Reshaping a minibinder against Helicobacter chorismate dehydratase

The target was chorismate dehydratase from Helicobacter, possibly a single domain of it: MRFGKIDYLNMLPFDVFIKSYPTPCFFKQFLRLKKTYPSKLNTSLLFRRIDAGFISSIAGFKFALNSCSLGIVAHKEVLSVLLLAKENAFDKESASSNALAKVLGLKGEVLIGDKALQFYYQNKHQDNAFIDLASKWYEKKRLPFVFGRLCYHKNKDFYKRLSLAFKHKKVKIPHYLLNEASLKTKLKRQEILNYLKKIYYSLGKKEQLSLRTFYRELLFKRIQKPKRF

The starting design was an 89-residue helical minibinder: MLELLRRRRSSGNLSREELEDLLDEVGEEFVEVIWERWRRDGTNDRRDYKEGVRPVQDVHESLQRAIDRDGTGIDVAAEYERAMRDVLA

Predicted structure:
């Protein structure tokens, strides 16, 4: 089984969990090798170069992929998905996450992932420096926002059991892994821990309603990929 | 855009990774065509959409196997368009 994910901090608890979880022989080896580009994860799953993975919730919908009750969720704020208050052209990462900004009717540059988290901690005390897009979604809909979903092509029962085992697991991050993450991201260990408290993985009734609401908005607002190849 | 990628391909210098990137780009464009048809036609049935995407995945898999077998000499954009013409007709 070939399982893919982007190596963001929000997946650190999963990385810890999966080390001790029973898997097929090559599962952990494939996951460790990280053969898929972070920007290519969605298409790798669509075109069956991987069998399953954590992909963006919009990609799971637009690619008609099977999914289970595991995702990447923020209740209110997420810290790692920001709309910048200025007219800035930071980089191309904003292209894949613009759908939420468009659904919310907001203009600006979207910054995501560990770069967004760095920006948040550098600028969190500055008025009007950014909008947290999960906070804005909660303000308008009173629902958590689902950023990613575990999607798969086959082996439904394995991923269903994996999802049940992980979504209720209280994962403690070993000190050495927290140090590695801190060095890699240039964030303090406490900043990483605070961020991880904002993230959960279970898709219950509220999260499913939020997904349906988001997908309905995508259909009405004709949201497409930011560019065509 | 596909034309620009085809021009780069005409030199025969694309690596396997570059061919796979091109294959994915062309495949995503066809998924977008299926998405727009499904959204426009108003069925709202995701099973219909999923059945529409499957041919794109099947053509992509066939072309990936051809790359694996024959190396970097394949015009993936042209072959993808040819295979999808009948599917989209």
């Amino acid at each position: 089984m070939r399982f893919g994910k982007i190596d963001y901090l929000n997946m650190l608890p999963f990385d810890v969990f999966i080390k001790s979880y029973p898997t097929p022989c090559f599962f952990k080896q494939f996951l460790r090798l990280k053969k898929t580009y972070p920007s290519k994860l969605n298409t790798s799953l669509l075109f069956r170069r991987i069998d399953a993975g954590f992909i963006s919730s919009i990609a799971g919908f637009k690619f008609a992929l099977n999914s289970c009750s595991l995702g990447i969720v923020a209740h209110k704020e997420v810290l790692s998905v920001l709309l910048l208050a200025k007219e800035n052209a930071f980089d191309k990462e904003s292209a894949s996450s613009n759908a939420l900004a468009k659904v919310l009717g907001l203009k600006g540059e979207v910054l995501i992932g560990d770069k967004a988290l760095q920006f948040y901690y550098q600028n969190k005390h500055q008025d009007n420096a950014f909008i947290d897009l999960a906070s804005k979604w909660y303000e308008k809909k009173r629902l958590p926002f689902v950023f990613g979903r575990l999607c798969y092509h086959k082996n439904k029962d394995f991923y269903k059991r994996l999802s049940l085992a992980f979504k209720h697991k209280k994962v403690k991050i070993p000190h050495y892994l927290l140090n590695e993450a801190s060095l890699k991201t240039k964030l303090k260990r406490q900043e990483i821990l605070n961020y991880l408290k904002k993230i959960y993985y279970s898709l219950g009734k509220k999260e499913q309603l939020s997904l349906r609401t988001f997908y309905r908005e995508l259909l009405f607002k004709r949201i497409q990929k930011p560019k065509r190849f | 855009m596909l034309e620009l990628l085809r021009r780069r391909r005409s030199s025969g210098n694309l690596s396997r990774e570059e061919l796979e990137d091109l294959l994915d780009e062309v495949g995503e464009e066809f998924v977008e065509v299926i998405w727009e048809r499904w959204r426009r036609d108003g069925t709202n049935d995701r099973r219909d959409y999923k059945e529409g995407v499957r041919p794109v995945q099947d053509v992509h898999e066939s072309l990936q196997r051809a790359i694996d077998r024959d190396g970097t000499g394949i015009d993936v954009a042209a072959e993808y368009e040819r295979a999808m013409r009948d599917v989209l007709a």

The binder's second and third helices lay across the target's Phe47, Phe61, Phe63 and Leu219, among the positive charges of Lys40, Arg48, Arg49, Lys62 and Arg222. All structures and binding effects here were computed by a prediction model, not measured in a laboratory. Each candidate carried substitutions in the binder and was compared with the baseline, the best design up to that point.

The first candidate changed glutamate 17 to glutamine, aspartate 21 to phenylalanine and glutamate 28 to leucine. Predicted affinity held level. Leu28 rested on the target's Phe63, where the glutamate had touched its Thr43, but this greasier pairing brought no evident benefit. Position 21 still only grazed the target's Lys40, and position 17 stayed clear.

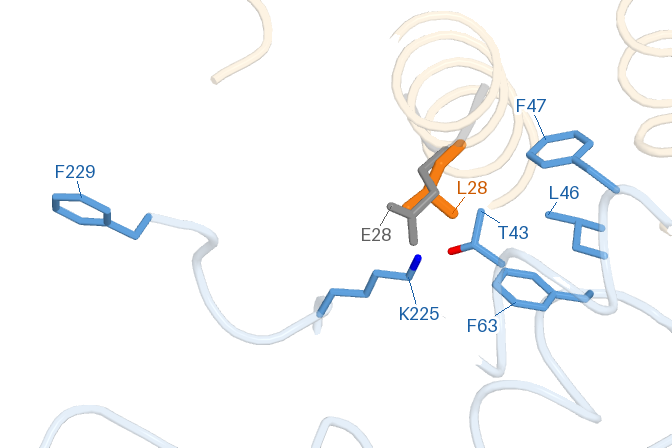
Glutamate 28 to leucine near the target's Thr43 and Phe63, with the old side chain gray, the new one orange and target residues blue. Here and below, any dashes link polar atoms that lie close in one sampled model; the text follows the consensus of the predictions, so the two can differ.

Changing arginine 39 to leucine and aspartate 48 to alanine left predicted affinity about the same. Leucine kept the arginine's contacts with the target's Leu219 and Arg222 without placing two positive charges together, though any relief went unrewarded. Position 48 made no steady contact.

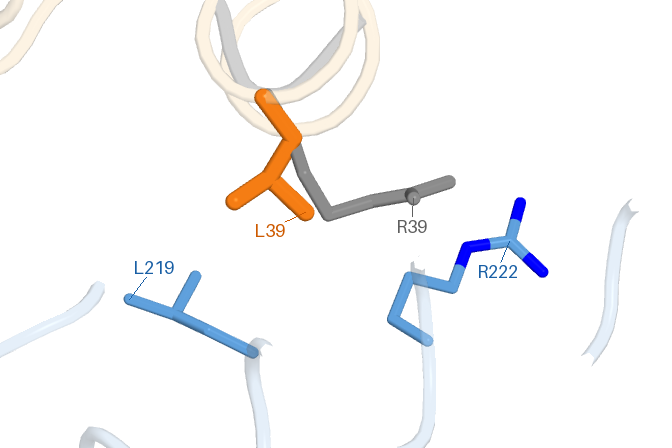
Arginine 39 to leucine beside the target's Leu219 and Arg222.

Next came tryptophan 35 to phenylalanine, arginine 39 to leucine and glutamine 64 to tryptophan, for a predicted gain. The smaller ring at 35 stayed against the target's Phe61 and Lys62 but let go of Leu219, which Leu39 still covered. Trp64 had no steady partner, while the binder's Glu20 gained salt bridges to the target's Lys40 and Arg49. The two smaller side chains may have let the helix settle better, though no substitution could take sole credit. This became the baseline.

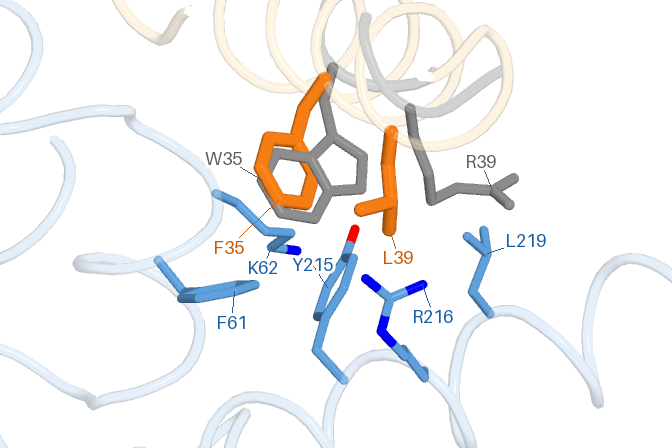
Tryptophan 35 to phenylalanine and arginine 39 to leucine near the target's Phe61, Lys62 and Leu219, with the old binder laid onto the new pose.

Predicted affinity decreased with glutamate 28 to aspartate and glutamate 32 to serine. Glu32 had formed salt bridges with the target's Lys62 and Arg222, whereas serine managed only a hydrogen bond to Lys62. Asp28 stayed on the target's Phe63 and picked up the Lys62 bridge, apparently an inadequate replacement.

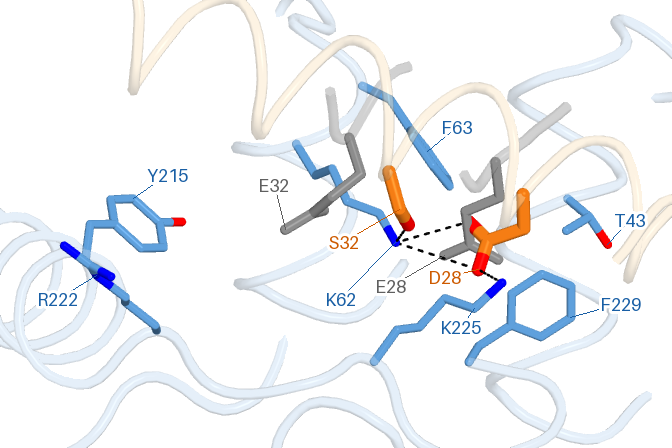
Glutamate 28 to aspartate and glutamate 32 to serine near the target's Lys62, Phe63 and Arg222.

Leucine 4 to phenylalanine and threonine 43 to glycine produced a predicted gain. Neither binder position touched the target steadily, so the contacts offered no direct explanation. Glycine may have eased the binder loop it sat in. Elsewhere, Trp64 came to lie against the target's Arg49, and Glu20 lost its bridges. Both substitutions were carried forward.

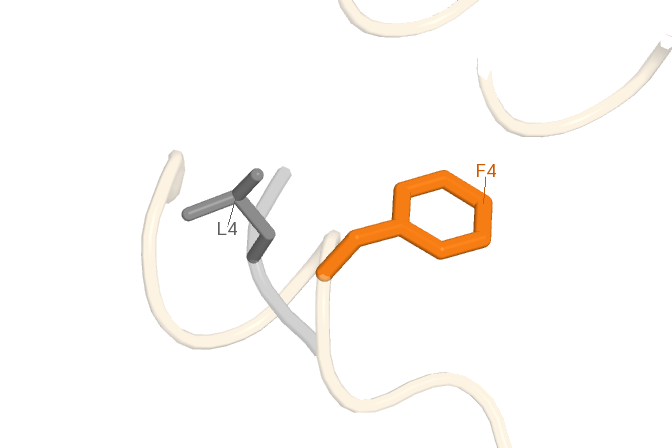
Leucine 4 to phenylalanine, with no target residue close enough to draw.

Aspartate 24 to glutamate, glutamate 32 to asparagine and leucine 39 to asparagine brought a large predicted loss. The longer acid at 24 kept its hydrogen bond to the target's Thr43 but lost the salt bridges to Lys40 and Arg49. Asn32 traded its bridges for a hydrogen bond to the target's Lys62, and Asn39 put a polar amide against the target's hydrophobic Leu219. Any of these could have contributed.

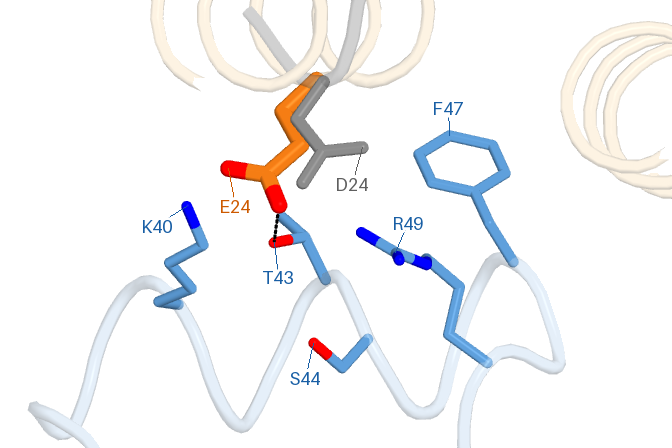
Aspartate 24 to glutamate near the target's Lys40, Thr43 and Arg49.

With glutamate 28 to proline and tyrosine 49 to lysine, predicted affinity decreased sharply. The model could not place this binder reliably, so its contacts were unknown. Proline tends to disrupt a helix, and lysine replaced a ring that had leaned on the target's Lys62 and Ala64 while hydrogen bonding to the Lys62 backbone. Either was a plausible cause.

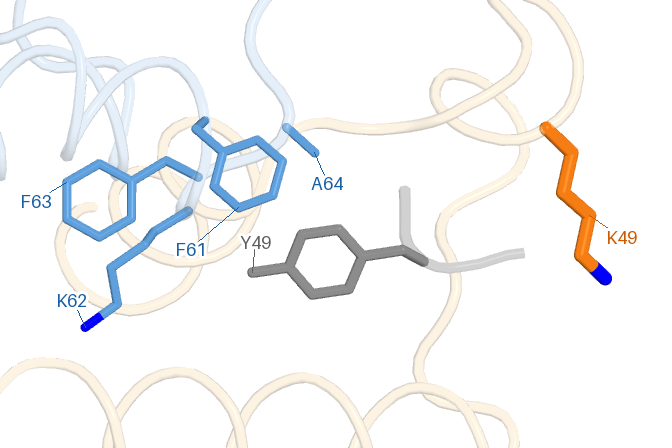
Tyrosine 49 to lysine near the target's Lys62 and Ala64, with the variant laid onto the earlier design's pose.

Valine 33 to glutamate and isoleucine 34 to leucine made little predicted difference. Both sat in the second helix without steady target contacts. The salt bridge to the target's Lys40 passed from the binder's Asp24 to Glu20, perhaps an even exchange.

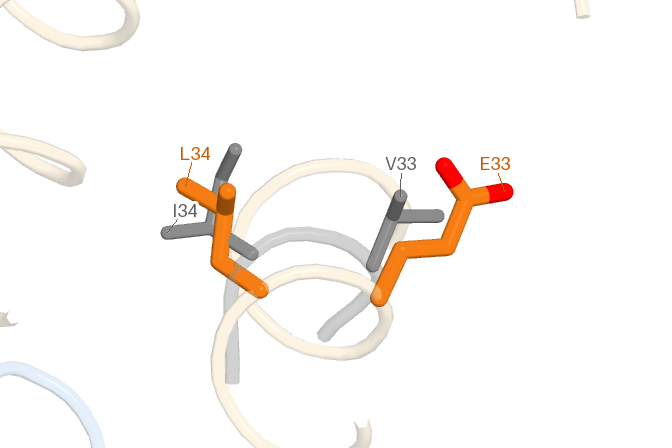
Valine 33 to glutamate and isoleucine 34 to leucine, with no target residue near enough to show.

A candidate with arginine 54 to tryptophan and tyrosine 80 to leucine registered a predicted loss. It removed a positive charge from beside the target's Arg48, seemingly helpful, but the tryptophan found no partner. Position 80, in the fourth helix, no longer brushed the target's Phe47, and the binder's Phe35 and Trp64 came off the target's Arg222 and Arg49. Altered packing within the binder may have been responsible.

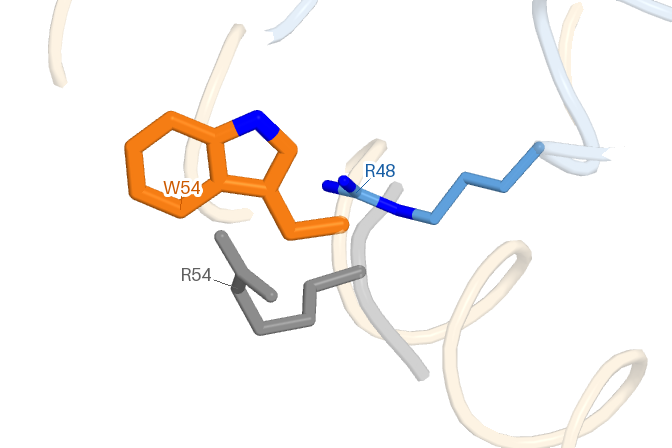
Arginine 54 to tryptophan near the target's Arg48.

Leucine 39 to phenylalanine, glutamine 57 to valine and tryptophan 64 to tyrosine gave a steep predicted loss. Phe39 still met the target's Leu219, but Val57 could not keep the glutamine's hydrogen bond to the target's Leu46 backbone, and Tyr64 scarcely reached its Arg49. The binder's Phe35, Tyr49 and Lys50 also shed contacts, suggesting a looser fit overall.

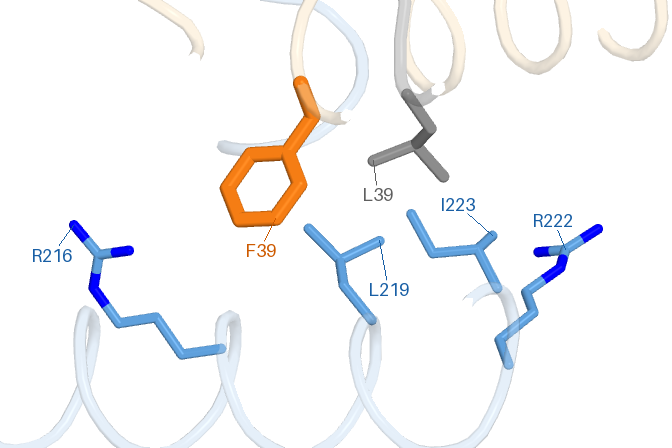
Leucine 39 to phenylalanine near the target's Leu219 and Arg222.

Predicted affinity decreased for arginine 46 to histidine with glutamate 61 to leucine. The binder's Arg46 had lain on the target's Phe61 and hydrogen bonded to its backbone, and the shorter histidine did neither. Leu61 gave up a salt bridge to the target's Arg48. Both ends of the third helix's contact strip were thus probably weakened.

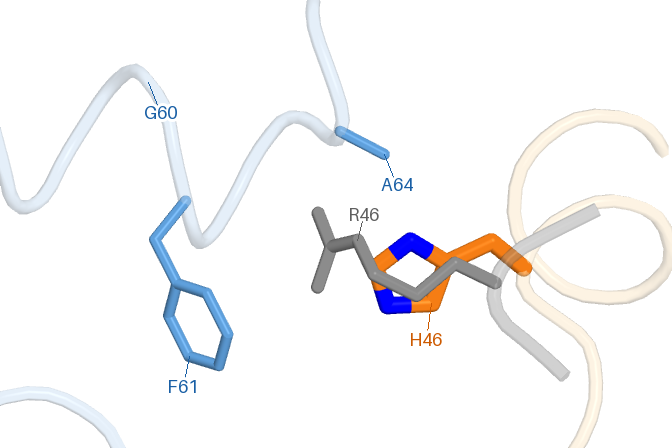
Arginine 46 to histidine near the target's Phe61 and Ala64.

Pairing histidine 60 to isoleucine with glutamate 61 to leucine led to a predicted loss. Isoleucine preserved the contact with the target's Phe47, while the bridge to its Arg48 vanished again. That made the missing acid a shared suspect, although it was never tested alone.

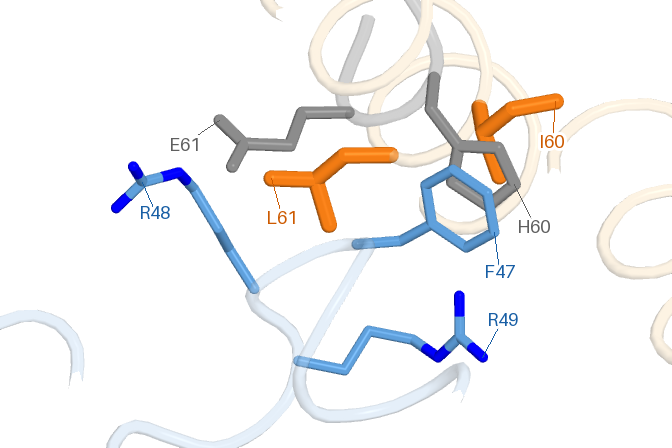
Histidine 60 to isoleucine and glutamate 61 to leucine near the target's Phe47, Arg48 and Arg49.

Leucine 22 to isoleucine and glycine 52 to lysine increased predicted affinity. Neither position had a steady target contact, but the binder's Trp38 now reached the target's Phe61 and Gln57 nestled against its Leu46, while Phe35 left Arg222. Lysine favors a helix more than glycine does, so it may have steadied the third helix. The pair joined the baseline.

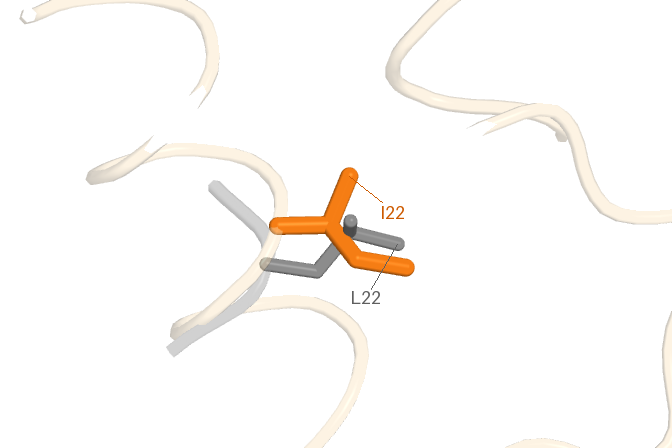
Leucine 22 to isoleucine, with no target residue within drawing range.

Arginine 8 to aspartate, glutamine 57 to leucine and histidine 60 to tyrosine caused a large predicted loss. The pose shifted. Leu57 touched the target's Leu46 and Phe47 without the backbone hydrogen bond, and Tyr60 stayed on Phe47 while hydrogen bonding to the target's Arg49, which Trp64 left. The added bulk may have displaced the helix, though Asp8, away from the interface, could also have disturbed the fold.

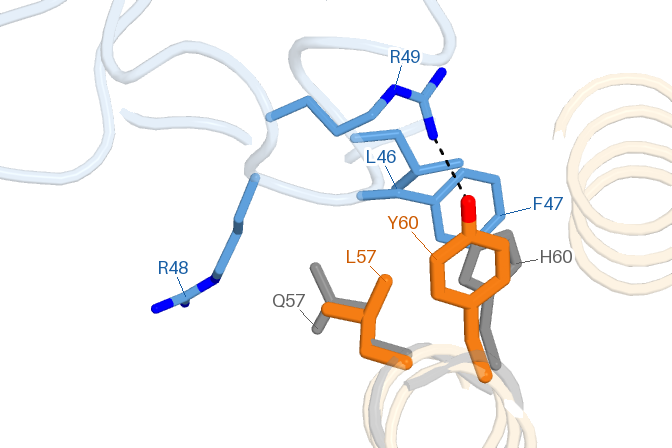
Glutamine 57 to leucine and histidine 60 to tyrosine near the target's Leu46, Phe47 and Arg49.

Glutamate 25 to tyrosine and glutamine 57 to valine left predicted affinity essentially unchanged. Tyr25 had no steady partner, and Val57 fitted against the target's Leu46 and Phe47. The binder's Glu20 bridged to the target's Lys40 and Arg49 as Trp64 withdrew. The glutamine's hydrogen bond therefore looked dispensable here, and its absence alone was unlikely to explain the earlier losses.

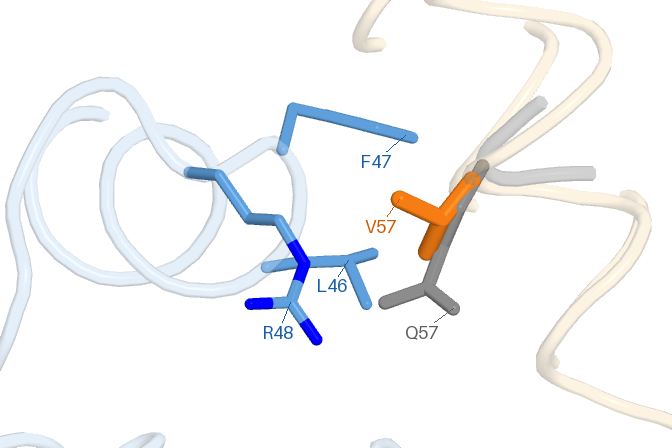
Glutamine 57 to valine beside the target's Leu46, Phe47 and Arg48.

Arginine 8 to leucine, phenylalanine 35 to histidine and leucine 39 to isoleucine resulted in a predicted loss. Leu8 remained off the interface and Ile39 kept touching the target's Leu219. However, His35 held only the target's Lys62, and both it and Trp38 lost Phe61. That aromatic patch probably suited a less polar ring.

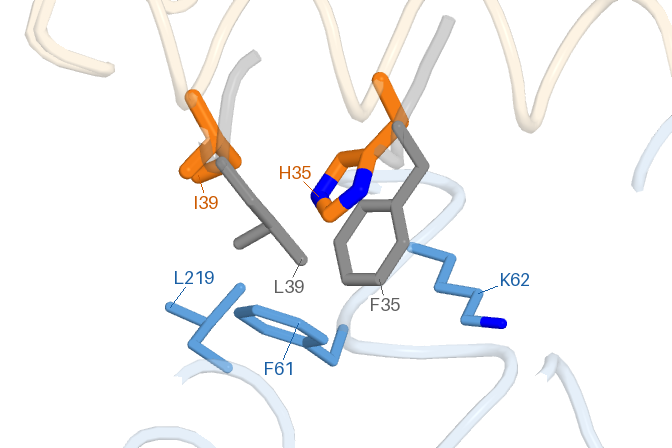
Phenylalanine 35 to histidine and leucine 39 to isoleucine near the target's Phe61, Lys62 and Leu219.

The best design was the baseline carrying Phe4, Ile22, Phe35, Leu39, Gly43, Lys52 and Trp64. It showed a large predicted gain over the start, with a confidently modelled interface: MLEFLRRRRSSGNLSREELEDILDEVGEEFVEVIFERWLRDGGNDRRDYKEKVRPVQDVHESLWRAIDRDGTGIDVAAEYERAMRDVLA

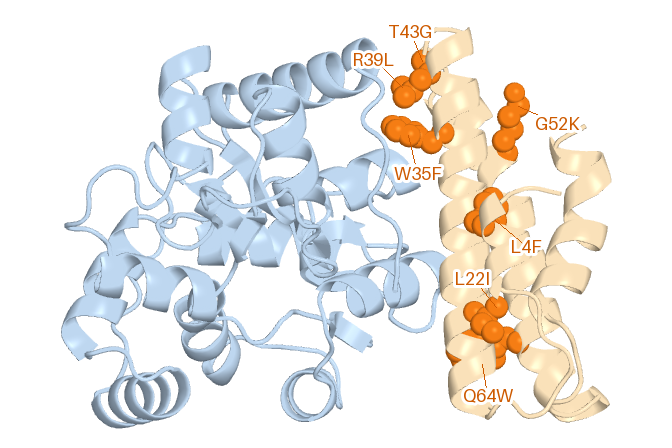
The whole final complex, with the target pale blue, the binder pale orange and side chains that differ from the start as orange spheres.

The predictions favored a hydrophobic center with acids around it. On the binder's second helix, that meant Phe35 and Trp38 against the target's Phe61, Val31 on its Phe63 and leucine at 39 on its Leu219, with Asp24 facing the target's Arg49 and Glu32 its Lys62. On the third helix, they favored Arg46 and Tyr49 for bonding to the target backbone at Phe61 and Lys62, histidine at 60 on the target's Phe47 and tryptophan at 64 on its Arg49. Position 57 accepted glutamine or, in one setting, valine. Glu61 looked worth keeping, although its bridge was absent from the final model.

Candidates fared worse in the predictions when they neutralized positions 32 or 61, lengthened Asp24, put polar residues at 35 or 39, or introduced proline into the second helix. Since substitutions always came in groups, these remained inferences. Positions away from the target also deserved attention, as substitutions there alone produced predicted gains.